Tuning a nanobody against a single-stranded DNA-binding protein

The starting design is a nanobody of 112 residues, modelled against a single-stranded DNA-binding protein from Nocardiaceae. Every structure and outcome here is a computed prediction, and none has been tested by experiment.

Target sequence: MAEAPDPDRENPAAYEVLSERDFALLVKDPDSAVGRKIVLFGVVTQFDAATGTRQFRADTGPIQLESAYAYNQNTAVEARDAALVADVVEDDVVKMYVEVGGSVSYDTQIGGRTTVPGVIVNMIEIVD

Starting design: EVQLVESGGGLVQAGGSLRLSCVASGITDSGSFMAWYRQPPGNERDWVATIGSGGTFYADSVKGRFTVSRDNAKNTLYLQMNSLEPEDTATYYCWDARYDIWGQGTLVTVSS

Co-folded model of the target and the binder:
């Protein structure tokens, strides 16, 4: 389905930097936040054939942390365009400009279901 | 470390043209998003243009008049500004998304 034009998609100033509290509130009900543009930081935890060419999993947070291990919000991530993430691999630490897509559910390897926030990446940087 | 230095600002008559430069000292990634912003006197900083791996993007107010480009061999970001209007008067800043750094700005004054 064709998307409507979005003149702010590549405008970094249109993306909110959330406090820890506001991020926690967003994560409690991502469906109510669909369409919000926010900045996320995180570490890529899975990006392989099972996730796809532009879909990956990351542990995220609203602020940049000193340790990749400190990110603790499991997040389903889809890139708007596969080219954005062509150089992104598992264990990369990233800064992302995302649109909230709502909740995403999937079956775990142990037979249960997990529900996490889902986001669409419009701009991404690998950070050191 | 990476630093950004803008230049090329000045006084220009309406209808005129100006080319801004932003030189990055240090290593830059050709795929990194970079942007131009402007801050009119007494106002908030406004987005002008973004360049990244997927192309170039512009605020509606400058489309067709401004062109962002870069020369990776020189670590330099450019903003070509044509058909300037008094409303374009502002301090122009470049910004690098990977390092989250700003230049100190270059003043553009457009007289009527």
């Amino acid at each position: 389905m064709a998307e409507a034009p979005d003149p702010d998609r590549e405008n970094p100033a249109a993306y909110e930097v959330l406090s820890e509290r506001d991020f926690a509130l967003l994560v409690k009900d991502p469906d109510s936040a669909v369409g919000r543009k926010i900045v996320l930081f995180g570490v890529v935890t899975q990006f392989d054939a099972a996730t796809g060419t532009r879909q990956f999993r990351a542990d995220t947070g609203p602020i940049q942390l000193e340790s990749a291990y400190a990110y603790n919000q499991n997040t389903a991530v889809e890139a708007r365009d596969a080219a954005l993430v062509a150089d992104v691999v598992e264990d990369d630490v990233v800064k992302m400009y995302v649109e909230v897509g709502g909740s995403v559910s999937y079956d775990t390897q142990i037979g249960g279901r997990t529900t996490v926030p889902g986001v669409i990446v419009n701009m991404i940087e690998i950070v050191d | 470390e990476v630093q950004l230095v803008e230049s090329g600002g000045g006084l220009v008559q309406a209808g005129g043209s100006l080319r801004l430069s932003c030189v990055a000292s240090g290593i830059t990634d050709s795929g990194s998003f970079m942007a131009w912003y402007r801050q009119p006197p007494g106002n908030e900083r406004d987005w002008v243009a973004t360049i990244g791996s997927g192309g170039t993007f512009y605020a509606d107010s400058v489309k067709g008049r401004f062109t962002v480009s870069r020369d990776n061999a020189k670590n330099t970001l450019y903003l070509q500004m044509n058909s300037l209007e008094p409303e374009d008067t502002a301090t122009y800043y470049c910004w690098d998304a990977r390092y989250d750094i700003w230049g100190q700005g270059t003043l553009v004054t457009v007289s009527s």

Residues are numbered sequentially along each chain, not by an antibody scheme. The binder sits across two neighbouring parts of the target. On the target's N-terminal stretch, binder Trp47 rests against Glu10 and Asn11, binder Phe57 against Glu10, and binder Thr50 and Tyr37 hydrogen bond to the backbones of Glu10 and Ala13 respectively. On the target's strands, binder Ser32 and Phe33 of CDR1 and Ala97 and Arg98 of CDR3 gather around target Glu125. Binder Trp95 spans both parts, touching target Pro12 and Tyr97. Each round makes a change to the baseline, the best design so far.

Round one is Ala97Glu, in CDR3, and in the modelled complex this variant binds more favorably than the starting design. The alanine simply lies against target Glu125. The longer glutamate reaches target Lys95 and Tyr97, forming a salt bridge with the lysine and a hydrogen bond with the tyrosine. These gains appear to outweigh two costs: the new negative charge sits near that of Glu125, and binder Phe33 loses its backbone hydrogen bond to the same residue. Glu97 joins the baseline.

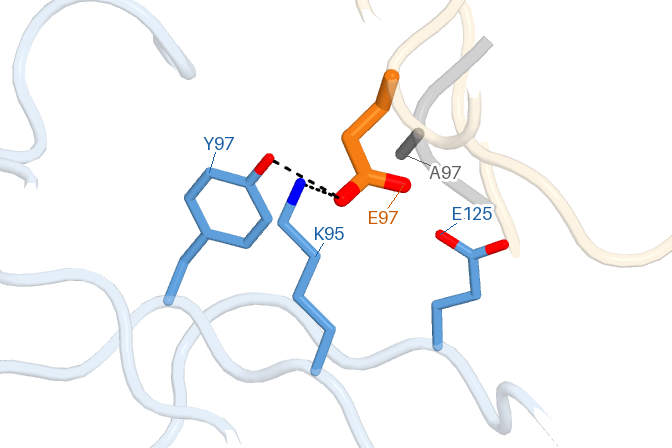
Ala97Glu, with the old side chain in gray, the new one in orange, and target Lys95, Tyr97 and Glu125 in blue. These views use one predicted model apiece and draw its polar contacts as dashes; some don't hold up in repeat predictions, and the text doesn't count them.

After Ser32Phe in CDR1, predicted binding is reduced. In the current baseline the serine only grazes target Glu125, whereas the phenylalanine presses against it. A nonpolar ring is a poor partner for a carboxylate and may screen it from water, so the added contact need not help. Ser32 stays.

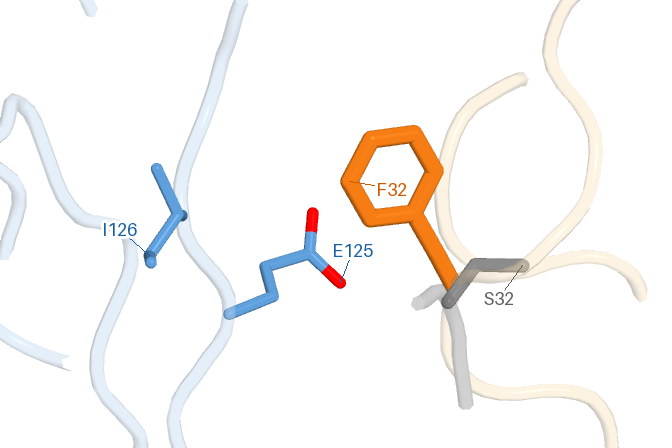
Ser32Phe beside target Glu125 and Ile126.

The Gly52Val variant, in CDR2, is predicted to perform about on par with the baseline. Neither residue holds a lasting contact with the target. Nearby, binder Phe33 gains packing against target Pro12 and Tyr97 and gives up Ile124, a trade that seems to come out even. The baseline keeps its glycine.

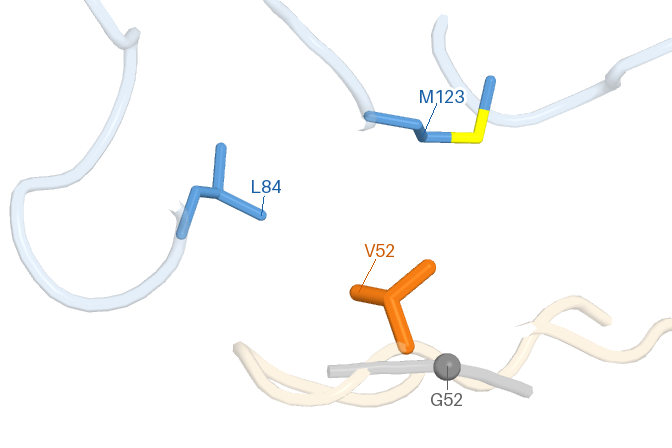
Gly52Val with target Leu84 and Met123.

Compared with the baseline, Phe33Trp in CDR1 is expected to bind far worse. The phenylalanine lies against Met123 and Ile124 on a target strand. With tryptophan the binder cannot be placed reliably, so there are no new contacts to read. The double ring may be too large for the space.

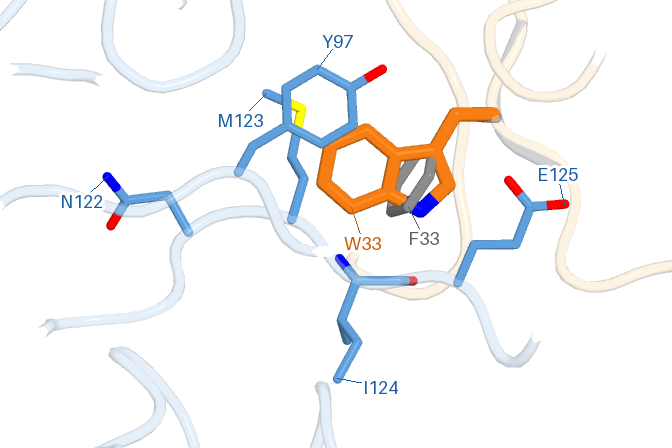
Phe33Trp laid onto the earlier pose, with target Tyr97, Met123, Ile124 and Glu125.

The next change is Asp29Leu, also in CDR1, and the computed outcome is a decline in binding. The aspartate sits near target Asp128, another negative charge, while the leucine finds no consistent partner. Removing a repulsion would ordinarily help, so the contacts do not explain this result. Asp29 stays.

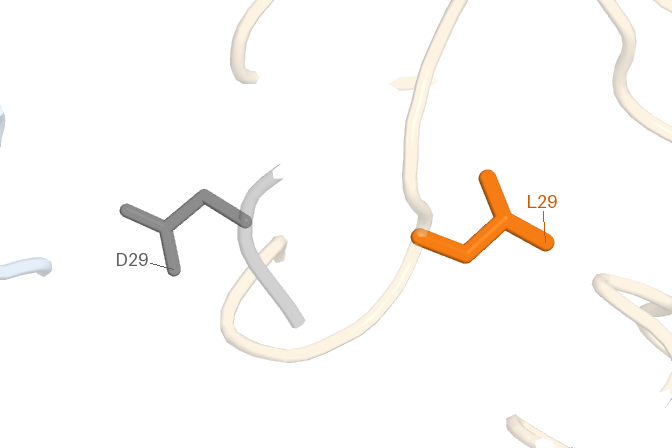
Asp29Leu, with the old binder laid onto the new pose and no target residue near enough to draw.

For Phe33Leu, the prediction is improved binding relative to the baseline. Where phenylalanine touches target Met123 and Ile124, leucine fits against Tyr97, Met123 and Glu125. Binder Ser53 gains a hydrogen bond to the backbone of target Ile124, and its own backbone bonds to Glu125. Binder Glu97 is no longer close to the charge of Glu125, although binder Arg98 loses a salt bridge to that residue. A reasonable reading is that a smaller, still hydrophobic side chain lets the surrounding loops settle against the strand. Leu33 is carried forward alongside Glu97.

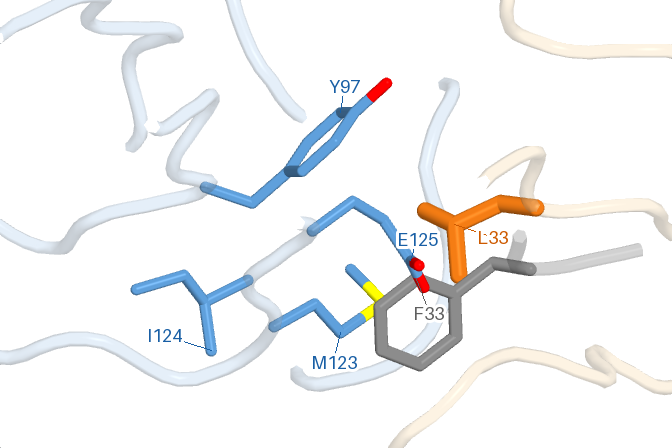
Phe33Leu among target Tyr97, Met123, Ile124 and Glu125.

In the modelled complex, the CDR2 variant Gly55Leu binds far less favorably than the baseline. The glycine has no persistent contact with the target, and the variant has no dependable pose, so contacts offer no explanation. Glycine permits backbone angles that other residues resist, and the loop may need that freedom here.

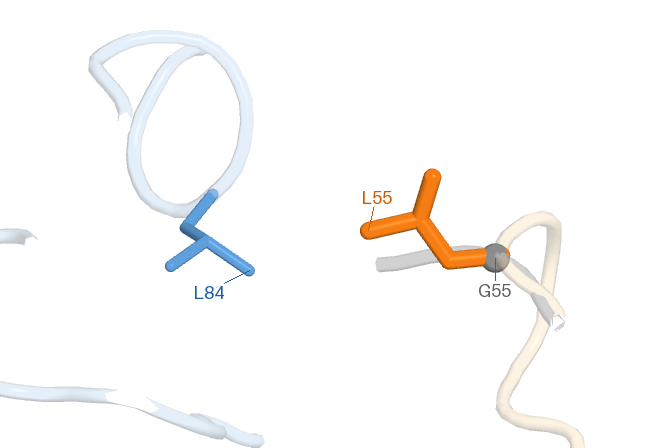
Gly55Leu laid onto the earlier pose, with target Leu84.

After Phe57Leu, also in CDR2, predicted binding is sharply reduced. The phenylalanine rests on target Glu10, and with leucine the binder's placement becomes uncertain. A flat ring can cover the carbon stem of a glutamate broadly, which a branched side chain may fail to do. The same swap that helps at binder position 33 is thus costly at 57, and Phe57 stays.

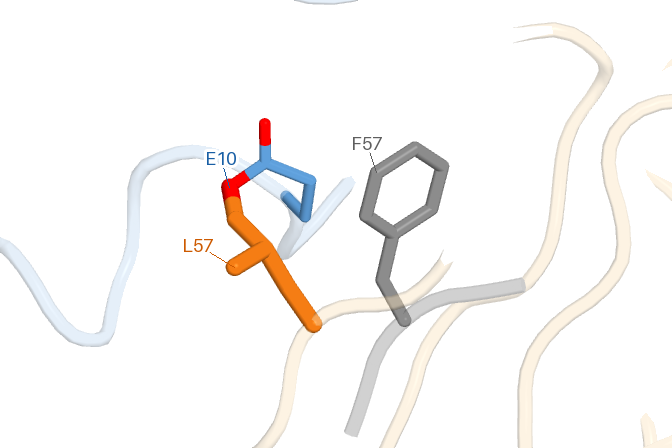
Phe57Leu beside target Glu10.

The Glu97Leu variant, in CDR3, is predicted to perform far worse than the baseline. Leucine can form neither the glutamate's salt bridge with target Lys95 nor its hydrogen bond to target Tyr97, and no trustworthy arrangement of the complex emerges. The likely problem is a bulky nonpolar group placed among side chains that need polar partners or water.

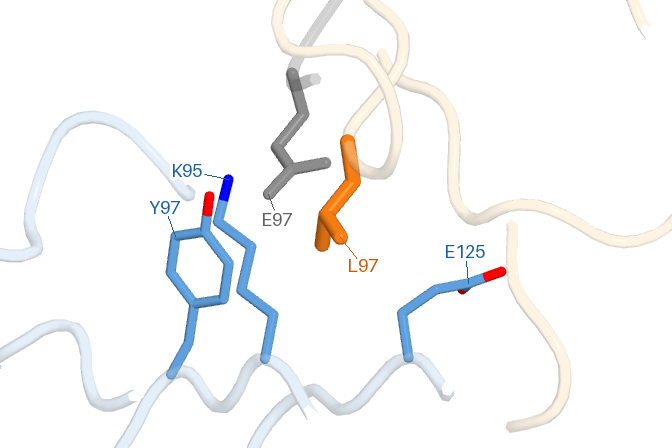
Glu97Leu with target Lys95, Tyr97 and Glu125.

Compared with the baseline, Ser53Tyr in CDR2 is expected to bind worse. The serine hydrogen bonds to the backbone of target Ile124 and engages Glu125 through both its side chain and its backbone. Tyrosine only brushes target Ala83, Leu84, Ile124 and Ile126. Binder Leu33 gains a backbone hydrogen bond to Glu125, but binder Glu97 again lies near that negative charge. Glancing contacts from a large ring seem a poor exchange for close hydrogen bonds, and Ser53 is retained.

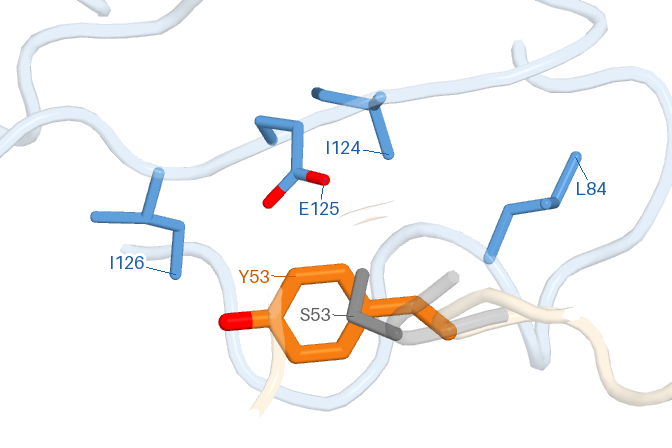
Ser53Tyr with target Leu84, Ile124, Glu125 and Ile126.

The next round makes the change Leu33Glu in CDR1, and the computed outcome is a steep decline in binding. Leucine nestles against target Tyr97, Met123 and Glu125, while the glutamate variant has no well-defined position on the target. Its charge would presumably be partly buried against the ring and the methionine, and repelled by Glu125 as well.

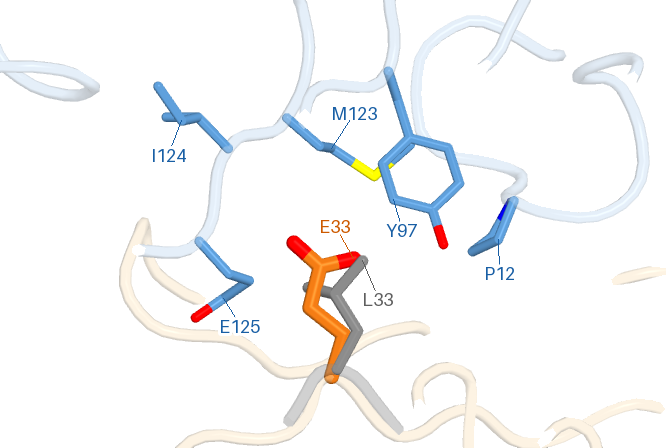
Leu33Glu laid onto the earlier pose, with target Pro12, Tyr97, Met123 and Glu125.

For Leu33Tyr, the prediction is greatly weakened binding. The leucine's fit against the target strands gives way to a complex too uncertain to interpret. Phenylalanine is tolerated here in earlier baselines, which points to the extra hydroxyl: it lengthens the ring and may push a polar group into a spot that prefers hydrocarbon.

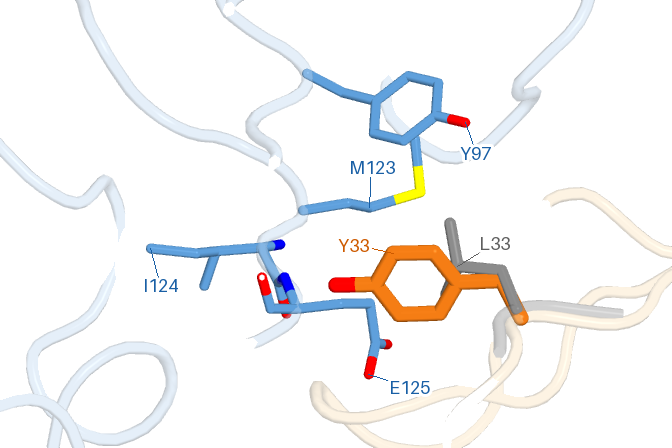
Leu33Tyr laid onto the earlier pose, with target Tyr97, Met123, Ile124 and Glu125.

When the complex is modelled with Leu33Gln, the variant binds far less favorably than the baseline. No reliable pose shows what replaces the leucine's contacts with target Tyr97, Met123 and Glu125. Glutamine is uncharged and close to leucine in size, so charge and bulk alone cannot account for the pattern at this position. Taken together, the variants suggest that it needs both moderate size and a nonpolar surface. Leu33 remains in the baseline.

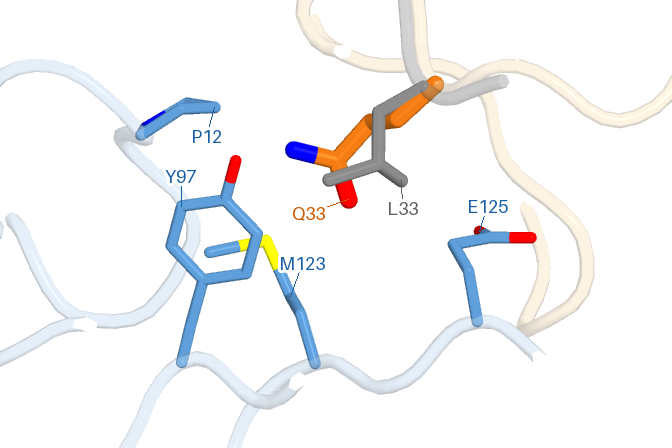
Leu33Gln laid onto the earlier pose, with target Pro12, Tyr97, Met123 and Glu125.

After Gly52His in CDR2, predicted binding is essentially unchanged. The glycine now skims target Glu125, and histidine instead leans on target Met123. Binder Leu33 gains a backbone hydrogen bond to Glu125 but loses contact with target Tyr97, while binder Ser53 loses its bond to the Ile124 backbone and its own backbone bond to Glu125. Gains and losses apparently cancel, and the change is not kept.

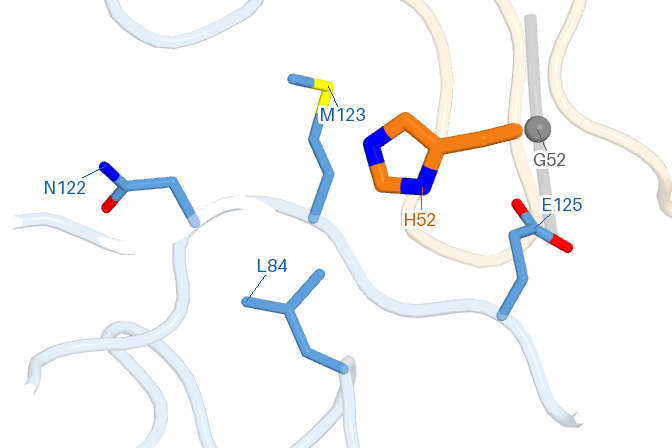
Gly52His with target Leu84, Asn122, Met123 and Glu125.

The Gly52Trp variant is predicted to perform far worse than the baseline. Glycine has only its faint contact with target Glu125 to lose, yet with tryptophan the binder finds no convincing placement. Since valine and histidine are each tolerated, the position seems to have some spare room, though too little for the largest side chain.

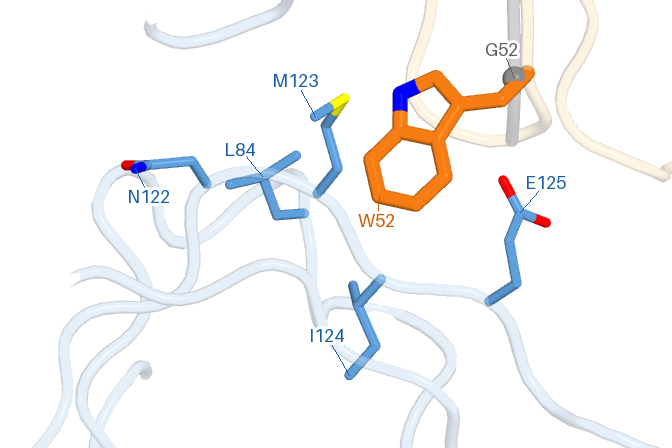
Gly52Trp laid onto the earlier pose, with target Leu84 and Asn122 through Glu125.

Compared with the baseline, Glu97Ser in CDR3 is expected to bind better. The salt bridge to target Lys95 goes, but the serine's backbone hydrogen bonds to that lysine instead. The serine still touches and hydrogen bonds to target Tyr97, and it also bonds to Glu125, since a hydroxyl can donate a hydrogen bond where a carboxylate cannot. Elsewhere, the backbones of binder Leu33 and Arg98 gain bonds to Glu125, and binder Ser53 bonds to the backbone of target Leu84. Leu33 loses its packing against Glu125, and Ser53 its backbone bond to it. With glutamate ahead of alanine, leucine far behind glutamate and serine ahead of all, hydrogen bonding appears to matter more here than charge. Ser97 is carried forward.

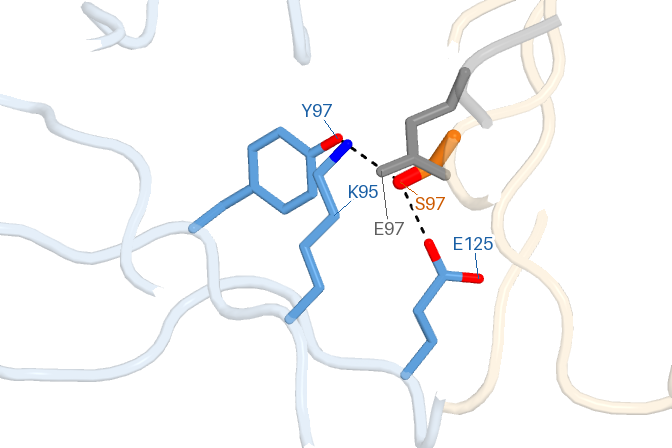
Glu97Ser with target Lys95, Tyr97 and Glu125.

The best design overall differs from the start by Phe33Leu and Ala97Ser, the latter reached by way of glutamate. It is predicted to bind far better than the starting design, and its interface is modelled with confidence.

Final design: EVQLVESGGGLVQAGGSLRLSCVASGITDSGSLMAWYRQPPGNERDWVATIGSGGTFYADSVKGRFTVSRDNAKNTLYLQMNSLEPEDTATYYCWDSRYDIWGQGTLVTVSS

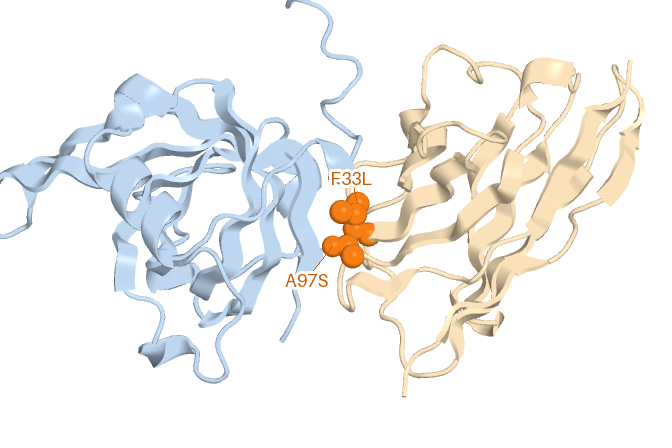
The whole final complex, with the target in pale blue, the binder in pale orange and the side chains that differ from the start as orange spheres.

Against this target, the predictions favor a medium-sized hydrophobic residue at binder position 33, where leucine meets target Tyr97 and Met123, and a small hydrogen-bonding residue at binder position 97, where serine links target Lys95, Tyr97 and Glu125. They also favor keeping the small, polar Ser53 within reach of the target backbone and the aromatic Phe57 over target Glu10. Binder Tyr37, Trp47, Thr50 and Trp95 hold the target's N-terminal stretch, and binder Arg98 holds Glu125 through Val127, although no round tests alternatives at these positions.

On the binder, the predictions argue against polar, charged or oversized side chains at 33, leucine at 29, 55, 57 or 97, and large rings such as phenylalanine at 32, tryptophan at 52 and tyrosine at 53. Around target Glu125, they favor compact side chains that leave the binder's hydroxyls and backbone free to form hydrogen bonds.